The target is a helix-turn-helix transcriptional regulator from Bacillales.

Target sequence: MNICPFLEYSMEILGKKWNGLLIHYLSLCPDGIARFSDIKRDLSDITPRALSLKLSELSEYGLIEKKVISEPTVTIFYELTEKGRSLTAALEPIQKWAHQYKYL

Starting nanobody, numbered sequentially along the chain: QVQLQESGGGLVQAGGSLRLSCTTSGFTSSIVIVSWFRQAPGEEREFVGRIYVADDDTRYADSVKGRFTISRDNAKNTFYLQMNSLKTEDTAVYYCAARLRGDAENYWGQGTQVTVSS

The predicted pose of the binder on its target:
Amino acid sequence: MNICPFLEYSMEILGKKWNGLLIHYLSLCPDGIARFSDIKRDLSDITPRALSLKLSELSEYGLIEKKVISEPTVTIFYELTEKGRSLTAALEPIQKWAHQYKYL
Amino acid sequence: QVQLQESGGGLVQAGGSLRLSCTTSGFTSSIVIVSWFRQAPGEEREFVGRIYVADDDTRYADSVKGRFTISRDNAKNTFYLQMNSLKTEDTAVYYCAARLRGDAENYWGQGTQVTVSS
Repeated sequence: MNICPFLEYSMEILGKKWNGLLIHYLSLCPDGIARFSDIKRDLSDITPRALSLKLSELSEYGLIEKKVISEPTVTIFYELTEKGRSLTAALEPIQKWAHQYKYL
Repeated sequence: QVQLQESGGGLVQAGGSLRLSCTTSGFTSSIVIVSWFRQAPGEEREFVGRIYVADDDTRYADSVKGRFTISRDNAKNTFYLQMNSLKTEDTAVYYCAARLRGDAENYWGQGTQVTVSS
């Protein structure tokens, strides 16, 4: 019996506390983008240092991109890629499962 | 406050082309991002593409890459979605949305219907 290698890939990403929650958060944003300050405000339990590291990790996986806008002041956006949007869609069955069992 | 109005929707044959317009008014100098979304009946609203106003950098959903192009005309405060090689799957209400500097939420237009017939 072999563990599914595609599930192993998915768990490399999702098996870490913040990775799944961050891409889920971005999927709730109307256009799939947010500023660092928006994310920190809405996911207040993550520290700024941890958030910065996790955003870098998600970027390395190709799930988000960083966009820097210089004018009139520097503004940094994080946006879902198509890969990231596709992964968030794959989380919906997991949310339904949790909805059924969390409060039992 | 910013206001957006979509126009240019209509009926078009598969393989055809259509250009949508998104005319903006109000605090238009504060717009940092304009995005296009679409929604077919009974489905969730789907991201189509976006343009970053400062440098005209664009992003597209995989389903429309190579077929759709976003551009703008600053003199007219208007953003365009050029849709080529249209498929019946592109049938939807198309919305434009603007993100203002400092705001966490989008301002939305009312939508324009695009119908692609076979």

All structures and changes in binding described here are computed predictions, and none has been checked by experiment.

## Candidate 1: Ala54Ile

The mutation Ala54Ile, in CDR2 of the nanobody, reduces predicted binding relative to the parent, the best design so far. The alanine only grazes target Ile69 and Glu71. A larger aliphatic group might be expected to extend that contact, but the candidate cannot be placed reliably on the target, and the loss has no clear structural explanation.

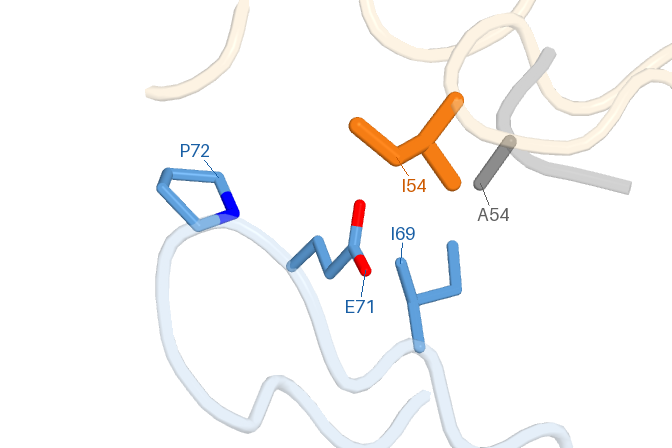
Ala54Ile near target Ile69, Glu71 and Pro72, with the old side chain in gray, the new one in orange and the target residues in blue. Dashes in these pictures mark polar contacts in a single prediction; only those that persist from model to model count as bonds in the text.

## Candidate 2: Val32Asp and Asp55Ser

Combining Val32Asp in CDR1 with Asp55Ser in CDR2 gives a much poorer predicted binder. In the parent, Val32 lies at the edge of target Phe77, and Asp55 forms a salt bridge with target Lys67. The new arrangement is uncertain, but one mutation would bring a carboxylate toward a nonpolar ring while the other removes a complementary charge. Either could be costly.

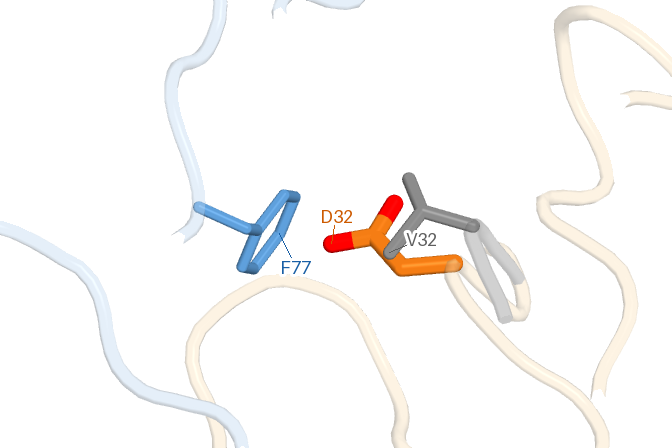
Val32Asp beside target Phe77.

## Candidate 3: Leu100Val and Gly102Gln

With Leu100Val and Gly102Gln, both in CDR3, predicted binding is reduced. Leu100 has no persistent contact with the target, and Gly102 only brushes target Arg35. Since little direct contact is at stake, the cause may be a change in loop shape. No dependable model of the complex supports that inference, however, and the two effects cannot be separated.

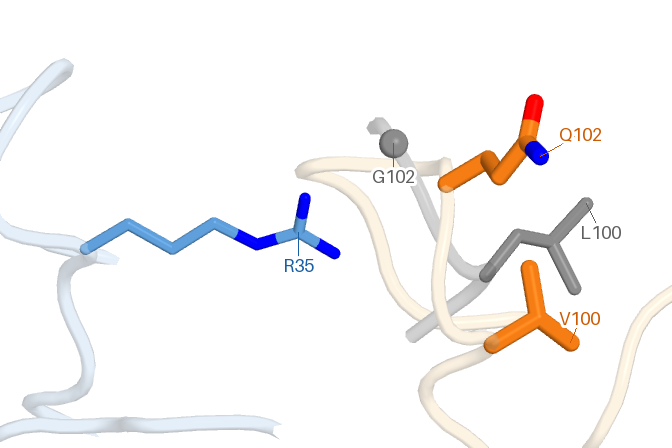
Gly102Gln and Leu100Val, shown with target Arg35.

## Candidate 4: Gly102Asp

Gly102Asp on its own makes a poorer predicted binder. An acid near target Arg35 looks complementary, but a salt bridge requires suitable reach and orientation as well as opposite charges. The short aspartate may give up water without finding a partner, although its position is too uncertain to tell.

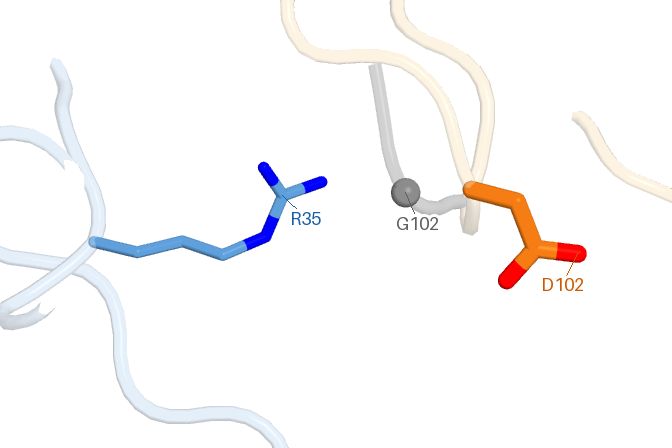
Gly102Asp near target Arg35, with the candidate laid onto the parent's pose.

## Candidate 5: Arg101Tyr

Predicted binding is reduced by the CDR3 mutation Arg101Tyr. The parent's arginine rests against Pro72 in a target loop. Aromatic rings often stack well on proline, yet no convincing bound arrangement emerges for this candidate. A rigid ring may fit this site less readily than a flexible chain. The starting design remains the parent.

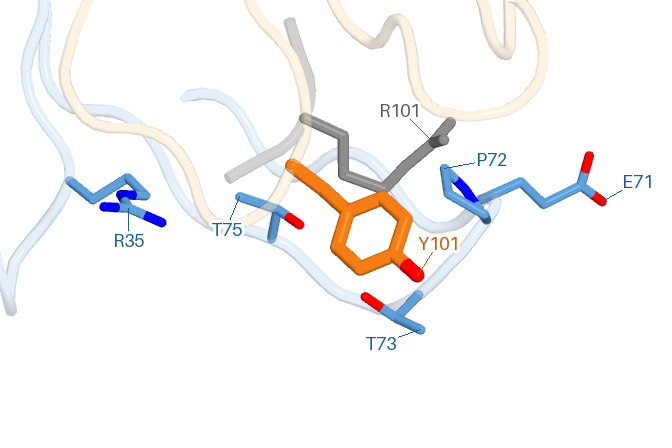
Arg101Tyr among target Arg35, Glu71, Pro72, Thr73 and Thr75.

## Candidate 6: Asn106Met

Asn106Met, toward the end of CDR3, improves predicted binding. Asparagine scarcely reaches the target loop residues Pro30 and Asp31, whereas methionine settles against both. Its longer, flexible, nonpolar side chain probably covers the proline ring better and is cheaper to remove from water than an amide. A contact between binder Ile33 and target Ile33 is lost, without cancelling the gain. This candidate becomes the parent.

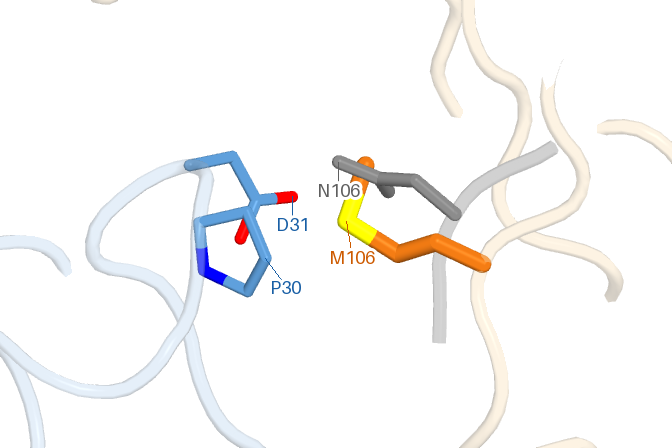
Asn106Met beside target Pro30 and Asp31.

## Candidate 7: Arg101Gln

Introduced into the Met106 parent, Arg101Gln reduces predicted binding. Glutamine preserves the contact with target Pro72 and adds hydrogen bonds to target Thr73 and Thr75, so the contacts do not account for the result. In general, an interfacial hydrogen bond replaces one made with water and need not bring a net gain.

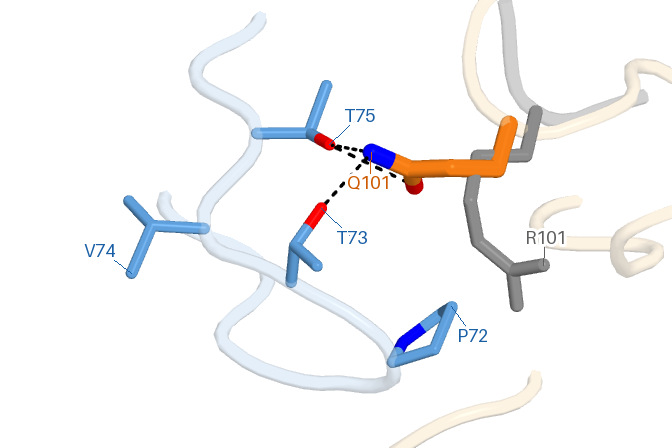
Arg101Gln with target Pro72, Thr73, Val74 and Thr75.

## Candidate 8: Asp57Trp and Arg101Asn

The candidate carrying Asp57Trp in CDR2 and Arg101Asn in CDR3 is a far poorer predicted binder. In the parent, Asp57 joins Asp55 in pairing with target Lys67, and Arg101 leans on target Pro72. Tryptophan substitutes bulk for the negative charge, while asparagine has much less reach than arginine. Both may contribute, but the candidate has no well-defined binding mode from which to judge.

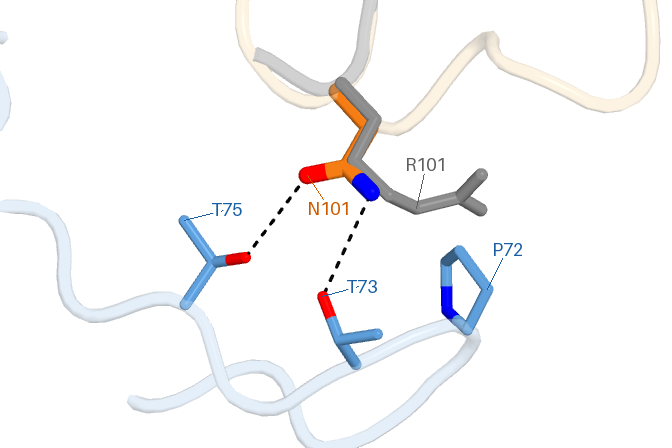
Arg101Asn near target Pro72, Thr73 and Thr75.

## Candidate 9: Tyr52Arg

Tyr52Arg, in CDR2, greatly reduces predicted binding. The tyrosine lies across Lys67 and Ile69 on a target strand and forms a hydrogen bond with target Glu79. Arginine could in principle pair with that glutamate, but it removes the aromatic surface and adds positive charge near target Lys67, where binder Arg59 already sits. Poorer packing and repulsion are plausible causes, although the new geometry is unresolved.

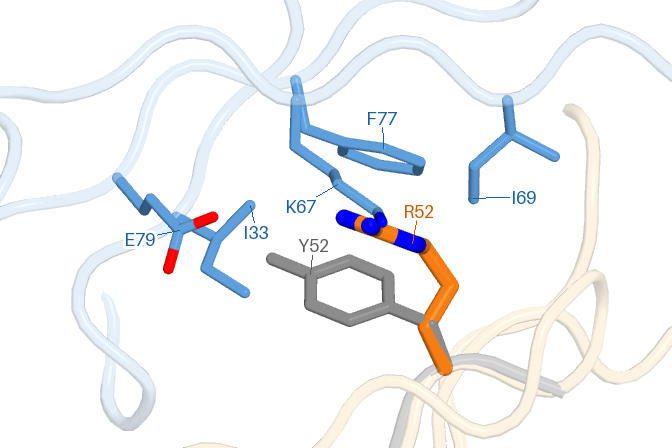
Tyr52Arg laid onto the parent's pose, with target Ile33, Lys67, Ile69, Phe77 and Glu79.

## Candidate 10: Arg50Lys

The CDR2 mutation Arg50Lys yields a much poorer predicted binder. Like arginine, lysine forms a salt bridge with target Glu79, donates a hydrogen bond to the backbone of target Asp31 and lies against target Ile33. Elsewhere, binder Val32, Ile33 and Tyr52 gain packing contacts, while binder Asp62 and Arg99 lose some.

These shifts do not explain so large a loss. One possibility is that the broad, planar guanidinium group bridges its partners with better geometry than a single ammonium group can.

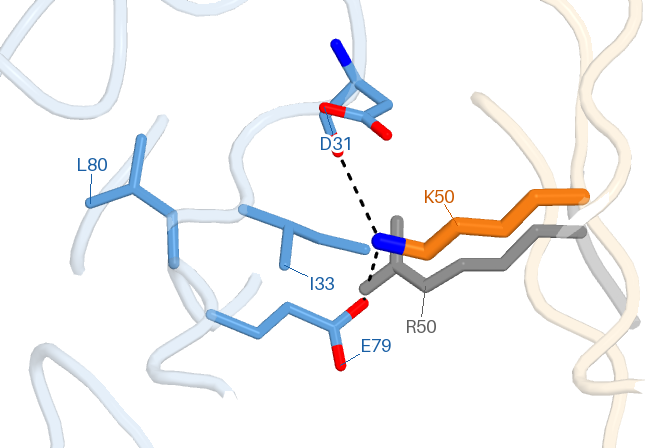
Arg50Lys among target Asp31, Ile33, Glu79 and Leu80.

## Candidate 11: Ser35Arg and Arg50Gln

When Ser35Arg in CDR1 accompanies Arg50Gln, predicted binding is sharply reduced. Ser35 makes only glancing contact with target Asp31. An arginine there might reach the acid, but might also crowd the interface, and neutral Gln50 cannot retain the salt bridge to target Glu79. The complex is not modelled reliably. Loss of Arg50 is a reasonable suspect given the lysine result, though its share is not isolated.

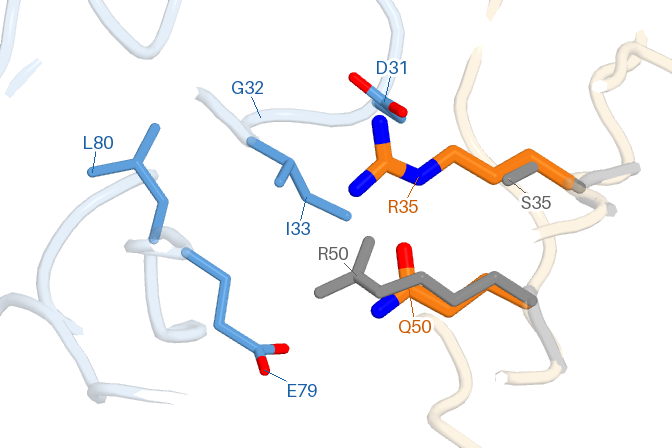
Arg50Gln and Ser35Arg laid onto the parent's pose, with target Asp31, Gly32, Ile33, Glu79 and Leu80.

## Candidate 12: Tyr52Trp

Tyr52Trp produces a better predicted binder. Tryptophan gives up the tyrosine's hydrogen bond to target Glu79, but maintains contact with target Lys67 and Ile69 and extends to Phe77. Taken with the arginine variant, this suggests that broad aromatic coverage of the target strands matters more here than a polar interaction.

The neighbors also adjust. Binder Ile33 exchanges target Phe77 for target Ile33, and binder Arg59 gains a hydrogen bond to the backbone of target Leu80. Binder Arg50 loses its hydrogen bond to target Asp31 and its packing against target Ile33. Trp52 is carried forward with Met106.

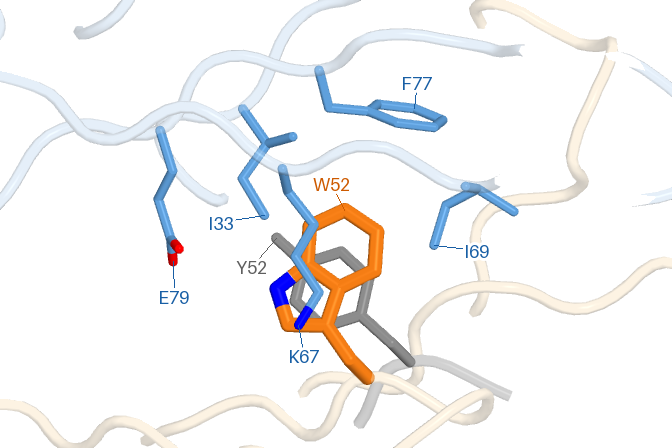
Tyr52Trp with target Ile33, Lys67, Ile69, Phe77 and Glu79.

## Candidate 13: Arg101Gln and Met106Asn

Together, Arg101Gln and Met106Asn strongly reduce predicted binding. In this parent, Arg101 touches target Pro72 and forms a hydrogen bond with the backbone of target Glu71, while Met106 covers target Pro30 and Asp31. The new contacts cannot be assigned with confidence. The result agrees with the earlier single mutations, in which Gln101 fares worse than arginine and Asn106 worse than methionine.

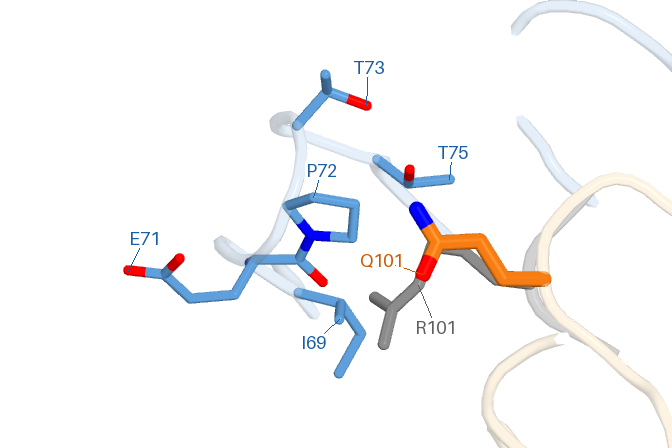
Arg101Gln laid onto the parent's pose, near target Ile69, Glu71, Pro72, Thr73 and Thr75.

## Candidate 14: Arg59Lys and Gly102Tyr

Pairing Arg59Lys in CDR2 with Gly102Tyr in CDR3 makes a far poorer predicted binder. Arg59 forms salt bridges with target Glu65 and Glu79 and a hydrogen bond with the backbone of target Leu80. Lysine retains only the bridge to Glu65.

Tyr102 keeps the glycine's backbone hydrogen bond to target Arg35 and adds a hydrogen bond to target Thr73, while binder Arg101 gains contact with target Ile69. The visible losses thus center on position 59, making it the likelier cause, although neither mutation is tested alone.

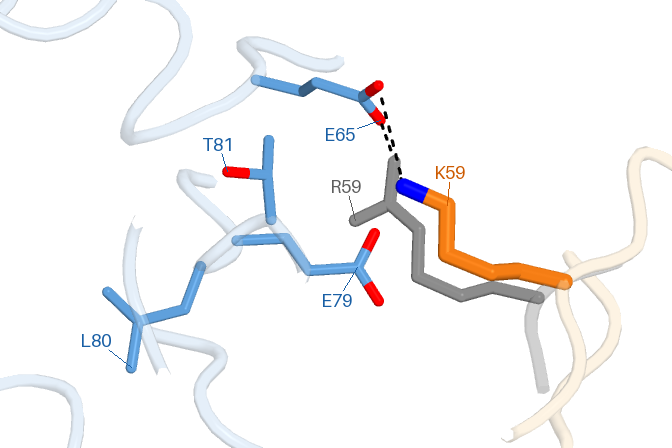
Arg59Lys beside target Glu65, Glu79, Leu80 and Thr81.

## Candidate 15: Arg101Gln and Gly102Glu

With the adjacent mutations Arg101Gln and Gly102Glu, predicted binding is improved. Residue 101 leaves target Glu71 and Pro72 to lie against Ile69 and Thr75, forming hydrogen bonds with Thr75 and the backbone of Thr73. Binder Glu102 still bonds to target Arg35 through its backbone and adds a hydrogen bond to target Thr73; no salt bridge to Arg35 is modelled. Binder Arg99 also gains contact with target Ile33.

Gln101 alone is unfavorable in an earlier parent, so the two residues may cooperate in fitting this polar loop. Glu102 is not tested separately, and the credit stays with the pair. Both mutations enter the parent.

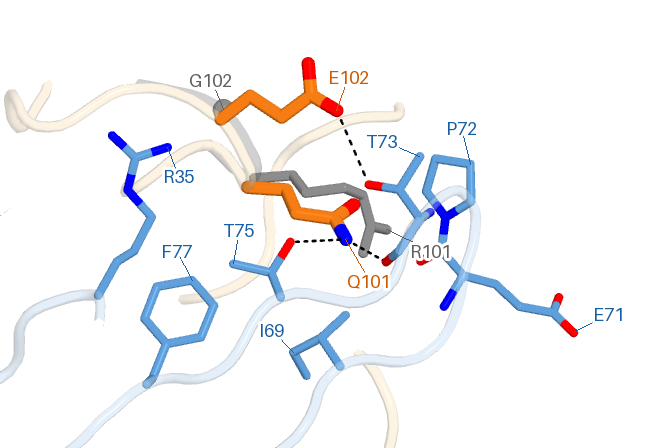
Arg101Gln and Gly102Glu with target residues including Arg35, Ile69, Pro72, Thr73 and Thr75.

## Candidate 16: Ala54Ile

In the new parent, Ala54Ile leaves predicted binding essentially unchanged. Isoleucine turns a marginal contact with target Ile69 into closer packing, but this brings no evident benefit, and alanine is retained. The same mutation is unfavorable in the starting design, so its effect appears to depend on the surrounding sequence.

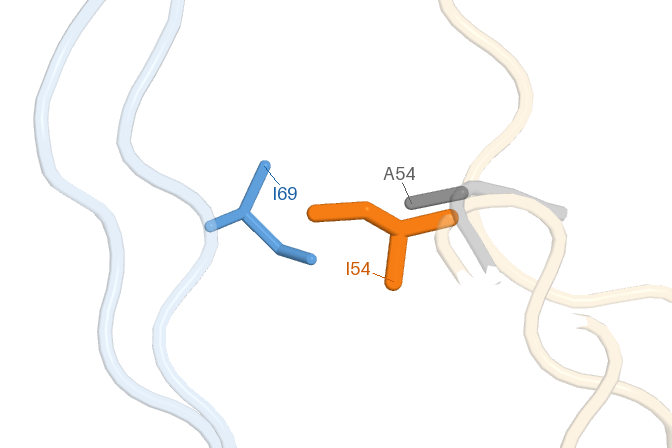
Ala54Ile beside target Ile69.

## Candidate 17: Ile33Gly

Predicted binding is about the same after the CDR1 mutation Ile33Gly. The binder's isoleucine rests against target Ile33, whereas glycine makes no lasting contact. Elsewhere, binder Val32 meets target Ile69, binder Arg99 meets target Phe77, and binder Phe47 shifts from target Asp31 to Arg85. This redistribution may offset the missing side chain. The parent keeps its isoleucine.

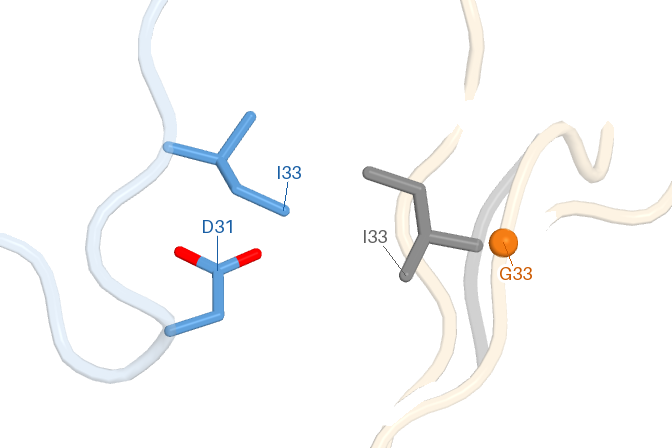
Binder mutation Ile33Gly near target Asp31 and Ile33.

## The resulting design

Candidate 15 is the best of the series, differing from the start by Tyr52Trp, Arg101Gln, Gly102Glu and Asn106Met. It is a far better predicted binder than the starting nanobody, and its interface is modelled with moderate confidence.

Final sequence: QVQLQESGGGLVQAGGSLRLSCTTSGFTSSIVIVSWFRQAPGEEREFVGRIWVADDDTRYADSVKGRFTISRDNAKNTFYLQMNSLKTEDTAVYYCAARLQEDAEMYWGQGTQVTVSS

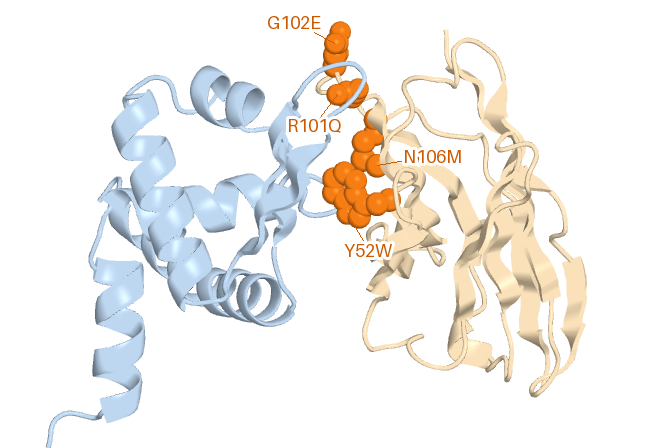
The whole final complex, with the target in pale blue, the binder in pale orange and the side chains that differ from the start as orange spheres.

## What the target asks of a binder

Against the target's strands, the predictions favor a large aromatic residue surrounded by complementary charges. Binder Trp52 covers target Ile33, Lys67, Ile69 and Phe77. Binder Arg50 and Arg59 both pair with target Glu79, Arg59 also reaches Glu65, and binder Asp55 meets target Lys67. The evidence for arginine is direct at position 50, whereas the case for Arg59 and the CDR2 aspartates rests on double mutations.

At the target loop containing Pro30 and Asp31, the predictions favor nonpolar cover from binder Met106, alongside framework Phe37, Phe47 and Trp108, with binder Arg99 balancing the aspartate's charge. Around target Thr73 and Thr75, they favor the flexible hydrogen-bonding pair Gln101 and Glu102, taken together. Binder positions 33 and 54 appear tolerant in the final setting, at least of the replacements tried.

The changes to avoid, according to the predictions, are replacing the aromatic residue at 52 with arginine, treating lysine as equivalent to the interfacial arginines, and returning Met106 to a short amide. Removing the acids near target Lys67 also warrants caution, as does altering position 101 or 102 alone, since every single mutation tried at either site reduces predicted binding.